# Reshaping a minibinder against a Chlamydia nuclease

The target is the putative pre-16S rRNA nuclease of Chlamydia trachomatis serovar L2b.

Target sequence: MNIAKQQQAFLGIDYGKKRIGLAFASSPLLIPLPIGNVEARSSLTLTAQALVSIIKERAVTTVVFGNPLPMQKAYASSVQSEIQELAALIQEMTAIEVILWDERLSSAQAERMLKSDCGLNRKQRKNSSDSLAATLILSSFLDSRKLY

Starting binder: NDEEEEEEEELNRLLFFIFIMIIYIFRRILRYHEISEELREYIREAIREIRRILRENEIYTIEEAEEAINEWERVRRMLRRERRERERAQ

The two are predicted to dock like this:
């Protein structure tokens, strides 16, 4: 049965203080794939503007922002407030839905998957790290919403 | 030339990520979804084939990626069919 399709386009974001990893998935396949990195700008407003440019270019309908686990109090607190501010800026600039996704599947779990499940060597795993986290964040969200 | 070589490397990285993301998603389905044993074995075999491509090659082909994407689409159809069948049995 064909229900009138809504075009869905998801941007996954793995925020880092220096580099921001990006992943994208769109209907109908919804396979999350890396689309590169954005260098963090001198201010969160400038960083948000760079992200909004990508959101518009790819007609993103939902942003899934990775939210680090609050296990390391000082570090997690600093990064977490920057993520919250960026999410608010993006929502104000675009009016699209921005979801903070509290994924516990960590970079360590992704690394084990690449090593054990995919059989990747150290070079391949190292070359994947910046892009993969955003992709796994987005994949976890899509699976949780049963969009597969 | 350098531009053409860079484009080929970018394509190869994209194909690489198609494979690892399909494997990742399939393993999550095996771990967290209620599915028939037939679908479980189908997914296990699909994972083995994609792992073989990753292990045996450093340069991937579009045909290999199309095959993996076809497996992805087939698994999604089977998963949706099994969900509908479970709902009707309720």
């Amino acid at each position: 049965m064909n229900i009138a399709k809504q075009q869905q386009a998801f941007l996954g974001i793995d925020y880092g203080k220096k580099r921001i990893g990006l992943a994208f998935a769109s209907s109908p396949l919804l396979i999350p794939l890396p689309i590169g990195n954005v260098e963090a700008r001198s201010s969160l407003t400038l960083t948000a503007q760079a992200l909004v440019s990508i959101i518009k270019e790819r007609a993103v309908t939902t942003v899934v922002f990775g939210n680090p686990l609050p296990m390391q109090k000082a570090y997690a607190s600093s990064v977490q407030s920057e993520i919250q501010e960026l999410a608010a800026l993006i929502q104000e600039m675009t009016a699209i839905e921005v979801i903070l996704w509290d994924e516990r599947l960590s970079s360590a779990q992704a690394e084990r998957m690449l090593k054990s499940d995919c059989g990747l060597n150290r070079k391949q795993r190292k070359n994947s790290s910046d892009s993969l986290a955003a992709t796994l964040i987005l994949s976890s969200f899509l699976d949780s919403r049963k969009l597969y | 030339n350098d531009e053409e070589e860079e484009e080929e490397e970018e394509l190869n990285r994209l194909l690489f990520f198609i494979f690892i993301m399909i494997i990742y998603i399939f393993r999550r389905i095996l771990r967290y979804h209620e599915i028939s044993e037939e679908l479980r074995e189908y997914i296990r075999e699909a994972i083995r084939e994609i792992r073989r491509i990753l292990r045996e090659n450093e340069i991937y082909t579009i045909e290999e990626a199309e095959e993996a994407i076809n497996e992805w689409e087939r698994v999604r159809r089977m998963l949706r069919r099994e969900r509908r069948e479970r709902e009707r049995a309720q």

Every structure and every effect on binding described here is computed, not measured.

## E to L at position 73

Q: Is it correct to expect E to L at position 73 to outperform the parent, meaning the best design so far?

A: Incorrect; it is predicted to underperform badly. E73, in the binder's third helix, rests against target L29. Leucine might seem a natural partner, yet the mutant finds no reliable placement on the target, which that contact does not explain.

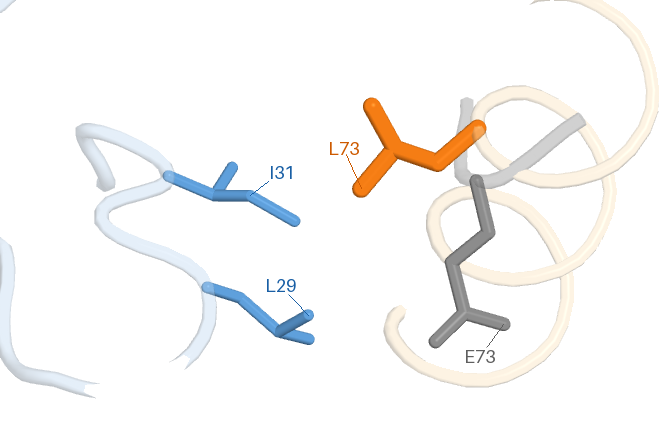
E to L at position 73 near target L29 and I31, with the old side chain gray, the new one orange and target residues blue. Dashes in these pictures mark polar contacts in a single prediction; the text counts only contacts that most of the models share.

## F to A at position 16

Q: Is the mutant with F to A at position 16 a stronger predicted binder than the parent?

A: No, far weaker. F16, in the first helix, lies against target L120 and S128. Alanine probably leaves that surface uncovered, and no convincing complex emerges.

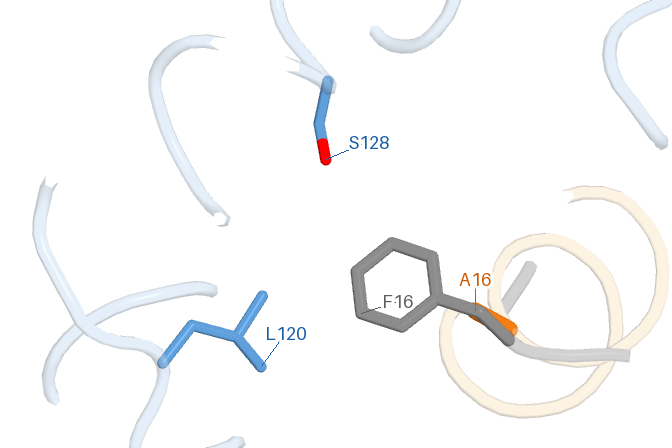
F to A at position 16, overlaid on the parent's pose beside target L120 and S128.

## I to V at position 18, I to L at position 23, R to L at position 76

Q: Are I to V at position 18, I to L at position 23 and R to L at position 76 together likely to gain or lose affinity?

A: Predicted to lose it. In the first helix, V18 still meets target L33, while L23 shifts from target C118 to D117. In the third, L76 keeps touching target Y148 but cannot make arginine's hydrogen bonds to the target backbone at P28, L29 and L147. That loss is a plausible cause, though this mutant cannot separate the changes.

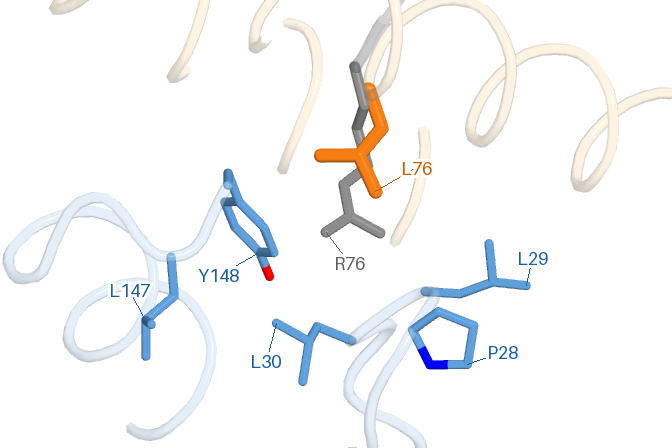
R to L at position 76, with target P28, L29, L147 and Y148.

## I to Q at position 20

Q: True or false: I to Q at position 20 strengthens predicted binding?

A: False; modelled binding gets much weaker. I20, in the first helix, nestles against target L114 and C118. A polar amide probably suits this greasy patch poorly, and the mutant has no dependable pose.

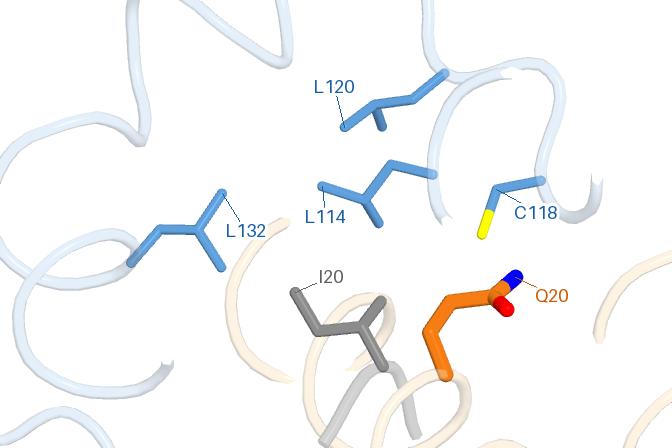
I to Q at position 20, with target L114, C118, L120 and L132.

## F to Y at position 17, E to D at position 73, R to P at position 76

Q: With F to Y at position 17, E to D at position 73 and R to P at position 76, would you expect a stronger or weaker binder?

A: Much weaker, by prediction, with no settled binding geometry. Binder F17 sits among target P34, S128, S131 and L132, where an added hydroxyl may not fit. Aspartate shortens the side chain facing target L29, and proline both removes R76's hydrogen bonds and tends to disrupt helices. Any of these could be responsible.

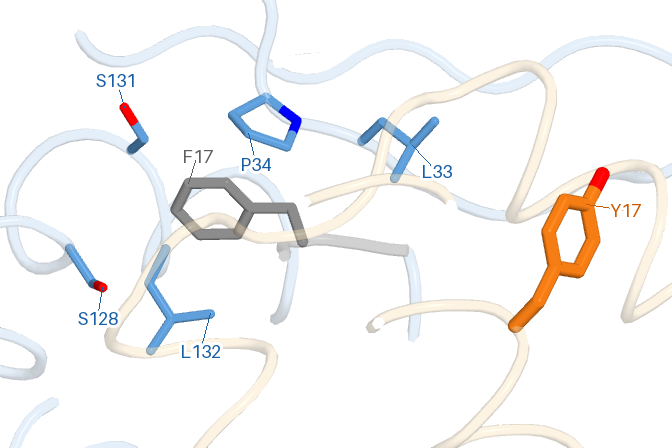
F to Y at position 17, overlaid on the parent's pose among target P34, S128, S131 and L132.

## L to M at position 54

Q: Is it correct to expect L to M at position 54 to outperform the parent?

A: Incorrect; predicted binding falls sharply, and the mutant cannot be placed with confidence. L54, in the second helix, only grazes target C118, too little to explain the result. Flexible, unbranched methionine may unsettle the binder's own packing.

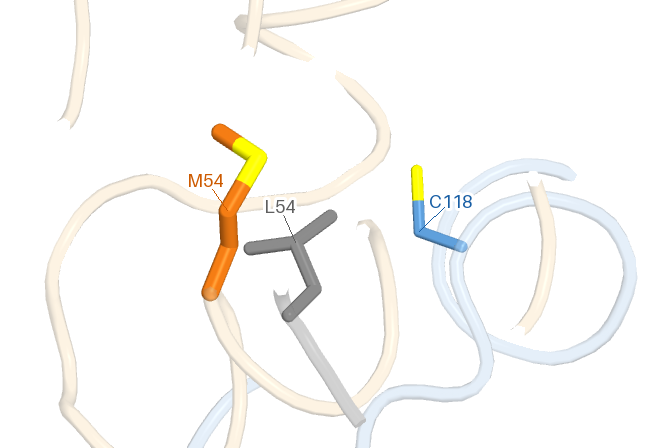
L to M at position 54, overlaid on the parent's pose near target C118.

## R to Y at position 51

Q: Does R to Y at position 51 make a stronger predicted binder than the parent?

A: No, a far weaker one. R51 reaches from the second helix to lie on target C118 and hydrogen-bond to the backbone of target D117. A rigid ring probably cannot mimic that long, flexible donor, and no trustworthy pose remains.

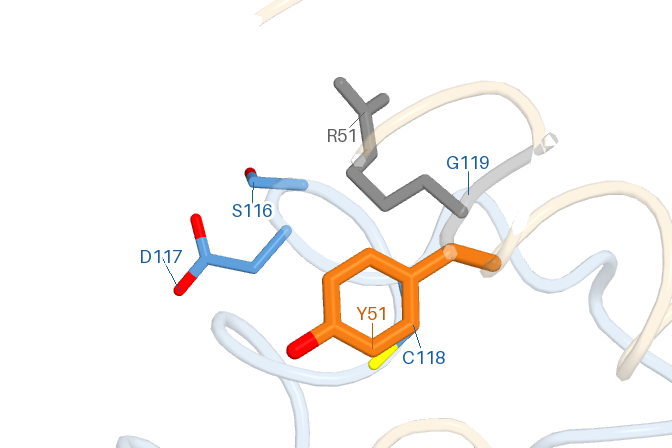
R to Y at position 51, overlaid on the parent's pose beside target S116, D117 and C118.

## F to L at position 16

Q: Is F to L at position 16 likely to gain or lose affinity?

A: Predicted to lose a great deal, with no well-defined complex. Leucine is hydrophobic, yet fares as poorly as alanine. This suggests that covering target L120 and S128 takes phenylalanine's size or flat face.

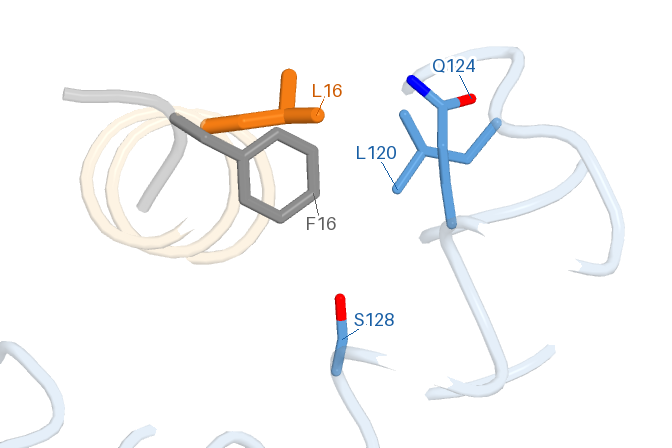
F to L at position 16, overlaid on the parent's pose near target L120, Q124 and S128.

## Y to V at position 24, R to A at position 48, W to Y at position 72

Q: True or false: Y to V at position 24, R to A at position 48 and W to Y at position 72 together strengthen predicted binding?

A: False; modelled binding gets much weaker, and the pose becomes uncertain. In the parent, first-helix Y24 contacts target M113, L136 and S139. Third-helix W72 lies on target I31 and Y148 and hydrogen-bonds to the L29 backbone, while second-helix R48 has no consistent partner on the target. All three side chains shrink, so the cause cannot be assigned.

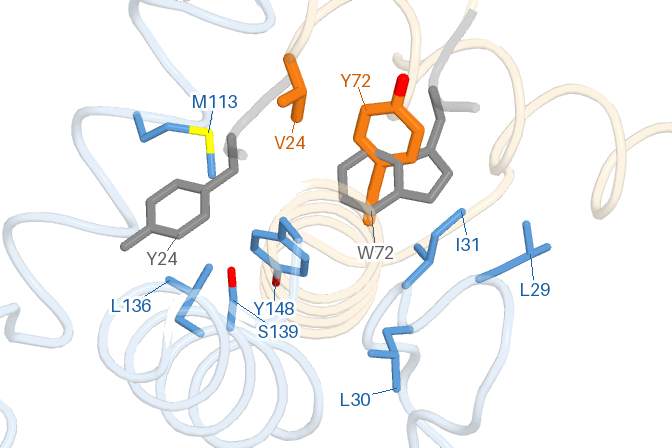
W to Y at position 72 and Y to V at position 24, overlaid on the parent's pose with target L29, I31, M113, L136, S139 and Y148.

## Y to I at position 24

Q: With Y to I at position 24, would you expect a stronger or weaker binder?

A: Stronger, by prediction, and this mutant becomes the parent. I24 keeps target M113 and L136, gives up S139 and picks up C118, which binder I20 releases. Elsewhere, binder R13 gains a hydrogen bond to target S131, and binder R28 and R83 meet target S140 and K146, respectively.

A compact hydrocarbon probably fits this nonpolar patch better than a bulky phenol. Valine may have been too short, but its companion changes leave that open.

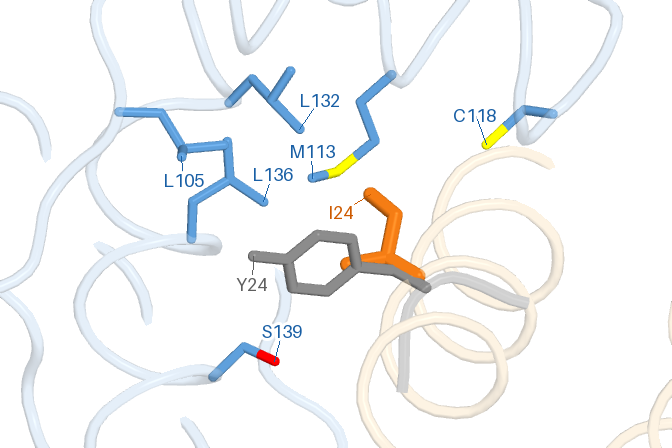
Y to I at position 24, with target M113, C118, L136 and S139.

## R to A at position 76

Q: Is it correct to expect R to A at position 76 to outperform the new parent?

A: Incorrect; it is predicted to underperform. Alanine loses the hydrogen bonds to the target backbone at P28, L29 and L147, and new contacts elsewhere, such as binder R28 with target S139, do not compensate. Made alone, this change supports the idea that arginine ties together two target loops.

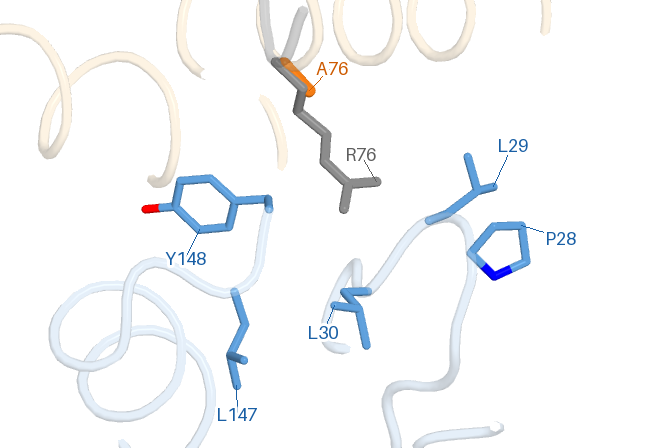
R to A at position 76, with target P28, L29, L147 and Y148.

## R to H at position 51

Q: Does R to H at position 51 make a stronger predicted binder than the parent?

A: No, a far weaker one. Histidine loses hold of target C118. Binder R13 also loses its hydrogen bond to target S131, F16 its contact with target S128, and R27 its salt bridge to target D117. As with tyrosine, a ring seems unable to replace arginine's reach and charge.

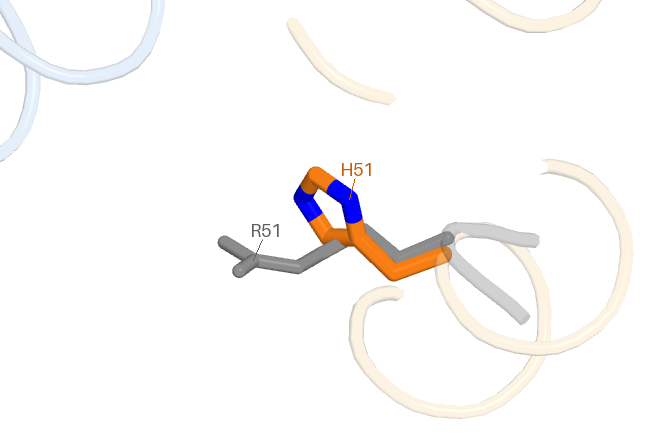
R to H at position 51, with the parent overlaid on the mutant's pose and no target residue near enough to draw.

## I to V at position 23

Q: Is I to V at position 23 likely to gain or lose affinity?

A: Likely neither; predicted affinity holds, and the parent stays. Valine touches target C118 as isoleucine does, so the extra carbon appears dispensable. Binder R13 and R27 lose their polar links to target S131 and D117 without evident cost.

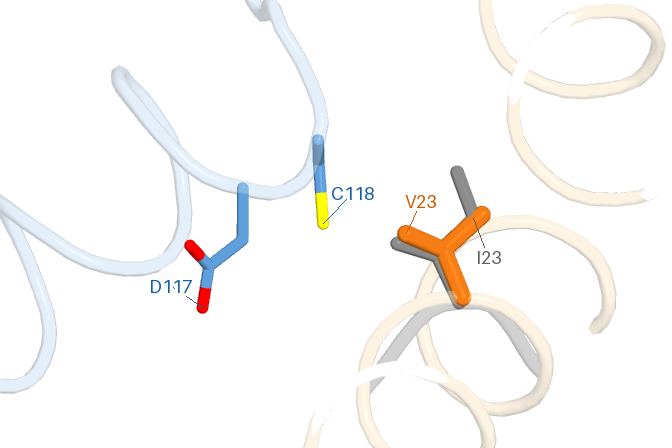
I to V at position 23, with target D117 and C118.

## R to Y at position 27

Q: True or false: R to Y at position 27 strengthens predicted binding?

A: False; modelled binding drops steeply, leaving no credible pose. R27, in the first helix, lies against target D117 and forms a salt bridge with it. Tyrosine removes the charge, but the previous mutant lost that bridge harmlessly, so the ring's bulk may also matter.

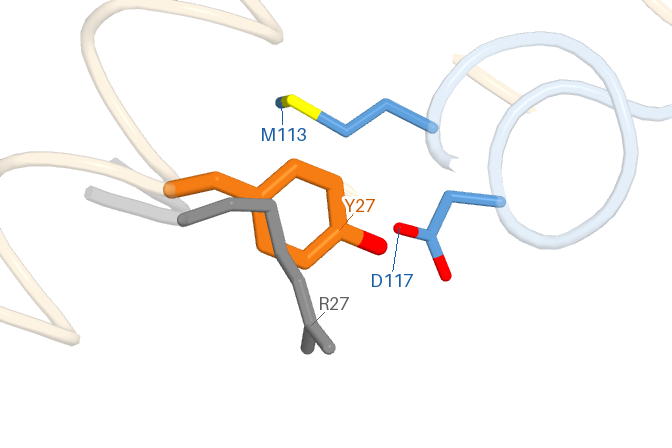
R to Y at position 27, with target M113 and D117.

## I to T at position 20

Q: With I to T at position 20, would you expect a stronger or weaker binder?

A: Weaker, by prediction. In this parent, I20 rests on target L120. Threonine touches target C118 instead, and binder R27 loses its bridge to target D117. Together with glutamine, this suggests that polar groups are unwelcome here.

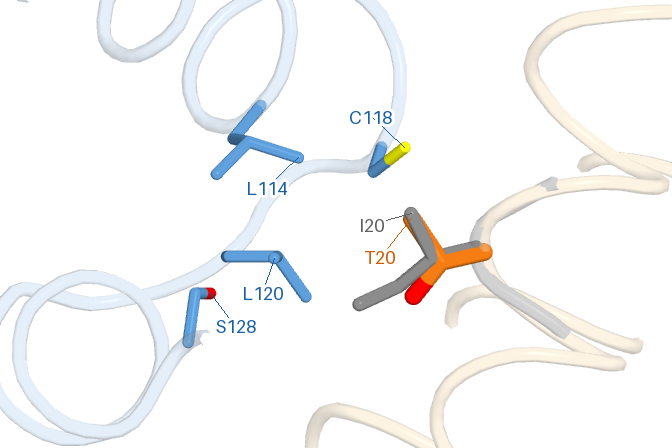
I to T at position 20, with target L114, C118 and L120.

## L to F at position 79

Q: Is it correct to expect L to F at position 79 to outperform the parent?

A: Correct; it is predicted to outperform, and is carried forward. L79, in the third helix, has no lasting target contact, whereas phenylalanine reaches target Y148. Binder R80 now also touches Y148 and hydrogen-bonds to the target backbone at L147, as R83 does at K146. The larger ring probably helps secure this end of the target chain.

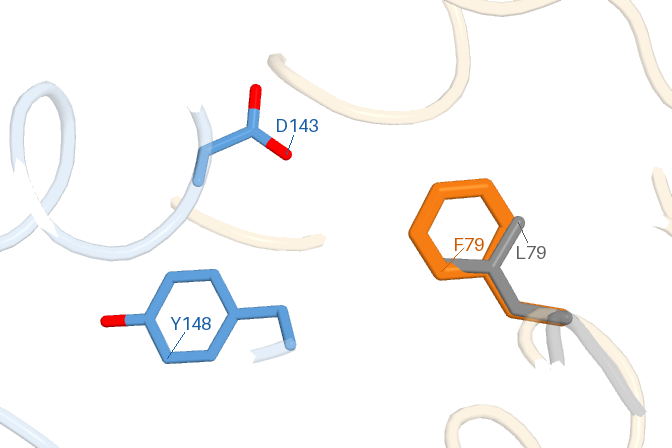
L to F at position 79, with target D143 and Y148.

## I to V at position 20, L to I at position 54, W to Y at position 72

Q: Do I to V at position 20, L to I at position 54 and W to Y at position 72 together make a stronger predicted binder?

A: Yes, stronger, and all three enter the parent. V20 keeps target L120 and adds L132, which binder F17 now also contacts. I54 stays on target L120 but drops a backbone hydrogen bond to target Q124. Y72 preserves tryptophan's contacts and also leans on target L29.

No single change can be credited. Still, valine resembles threonine without the hydroxyl, consistent with a nonpolar preference at position 20, and tyrosine at 72 is acceptable in this setting.

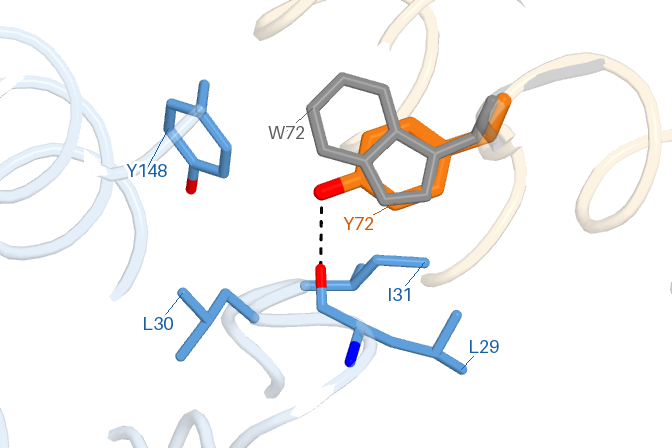
W to Y at position 72, with target L29, I31 and Y148.

## E to L at position 73

Q: In the current parent, is E to L at position 73 likely to gain or lose affinity?

A: Likely neither; predicted affinity holds, and the change is not kept. L73 touches target L29 as glutamate does. Binder R28 gains contact with target S139, while Y72 stops leaning on target L29 and R76 loses its bond to target L147. The same change was very damaging in the starting design; perhaps the remodelled interface is more tolerant.

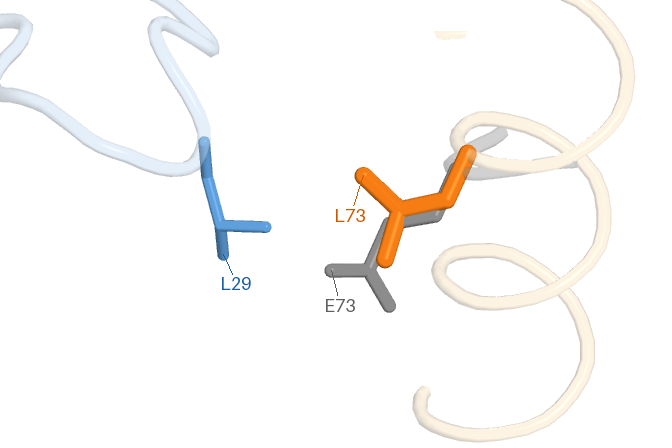
E to L at position 73, beside target L29.

## What this target wants

The best design carries V20, I24, I54, Y72 and F79. It is predicted to bind far better than the start, with a confidently modelled interface.

Final binder: NDEEEEEEEELNRLLFFIFVMIIIIFRRILRYHEISEELREYIREAIREIRRIIRENEIYTIEEAEEAINEYERVRRMFRRERRERERAQ

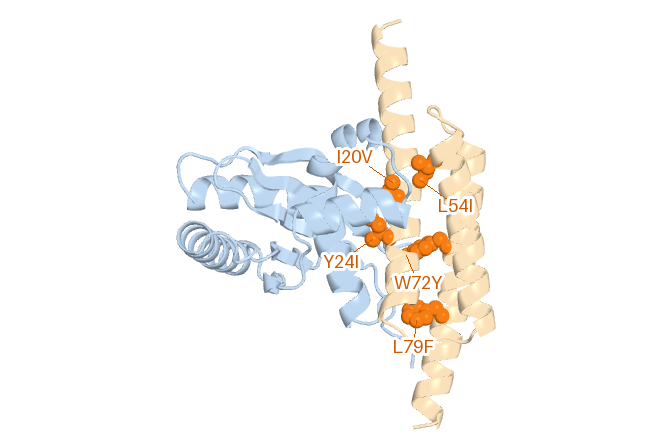
The final complex, with the target pale blue, the binder pale orange and the side chains that differ from the start as orange spheres.

The predictions favor a hydrophobic face on the binder's first helix. Keep phenylalanine at 16 against target L120 and S128, and retain F17 by target P34 and L132. Use compact, branched, nonpolar residues at 20, 23 and 24 against target M113, C118, L120, L132 and L136.

Near target D117 and C118, they favor arginine at binder positions 27 and 51. On the third helix, they favor aromatics at 72 and 79 against target Y148, and arginine at 76 to bond with the backbone of the target's loops.

They disfavor alanine or leucine at 16, polar residues at 20, rings at 27 or 51, methionine at 54 and giving up arginine at 76. Position 73 shows that a change's predicted effect can depend on the parent that receives it.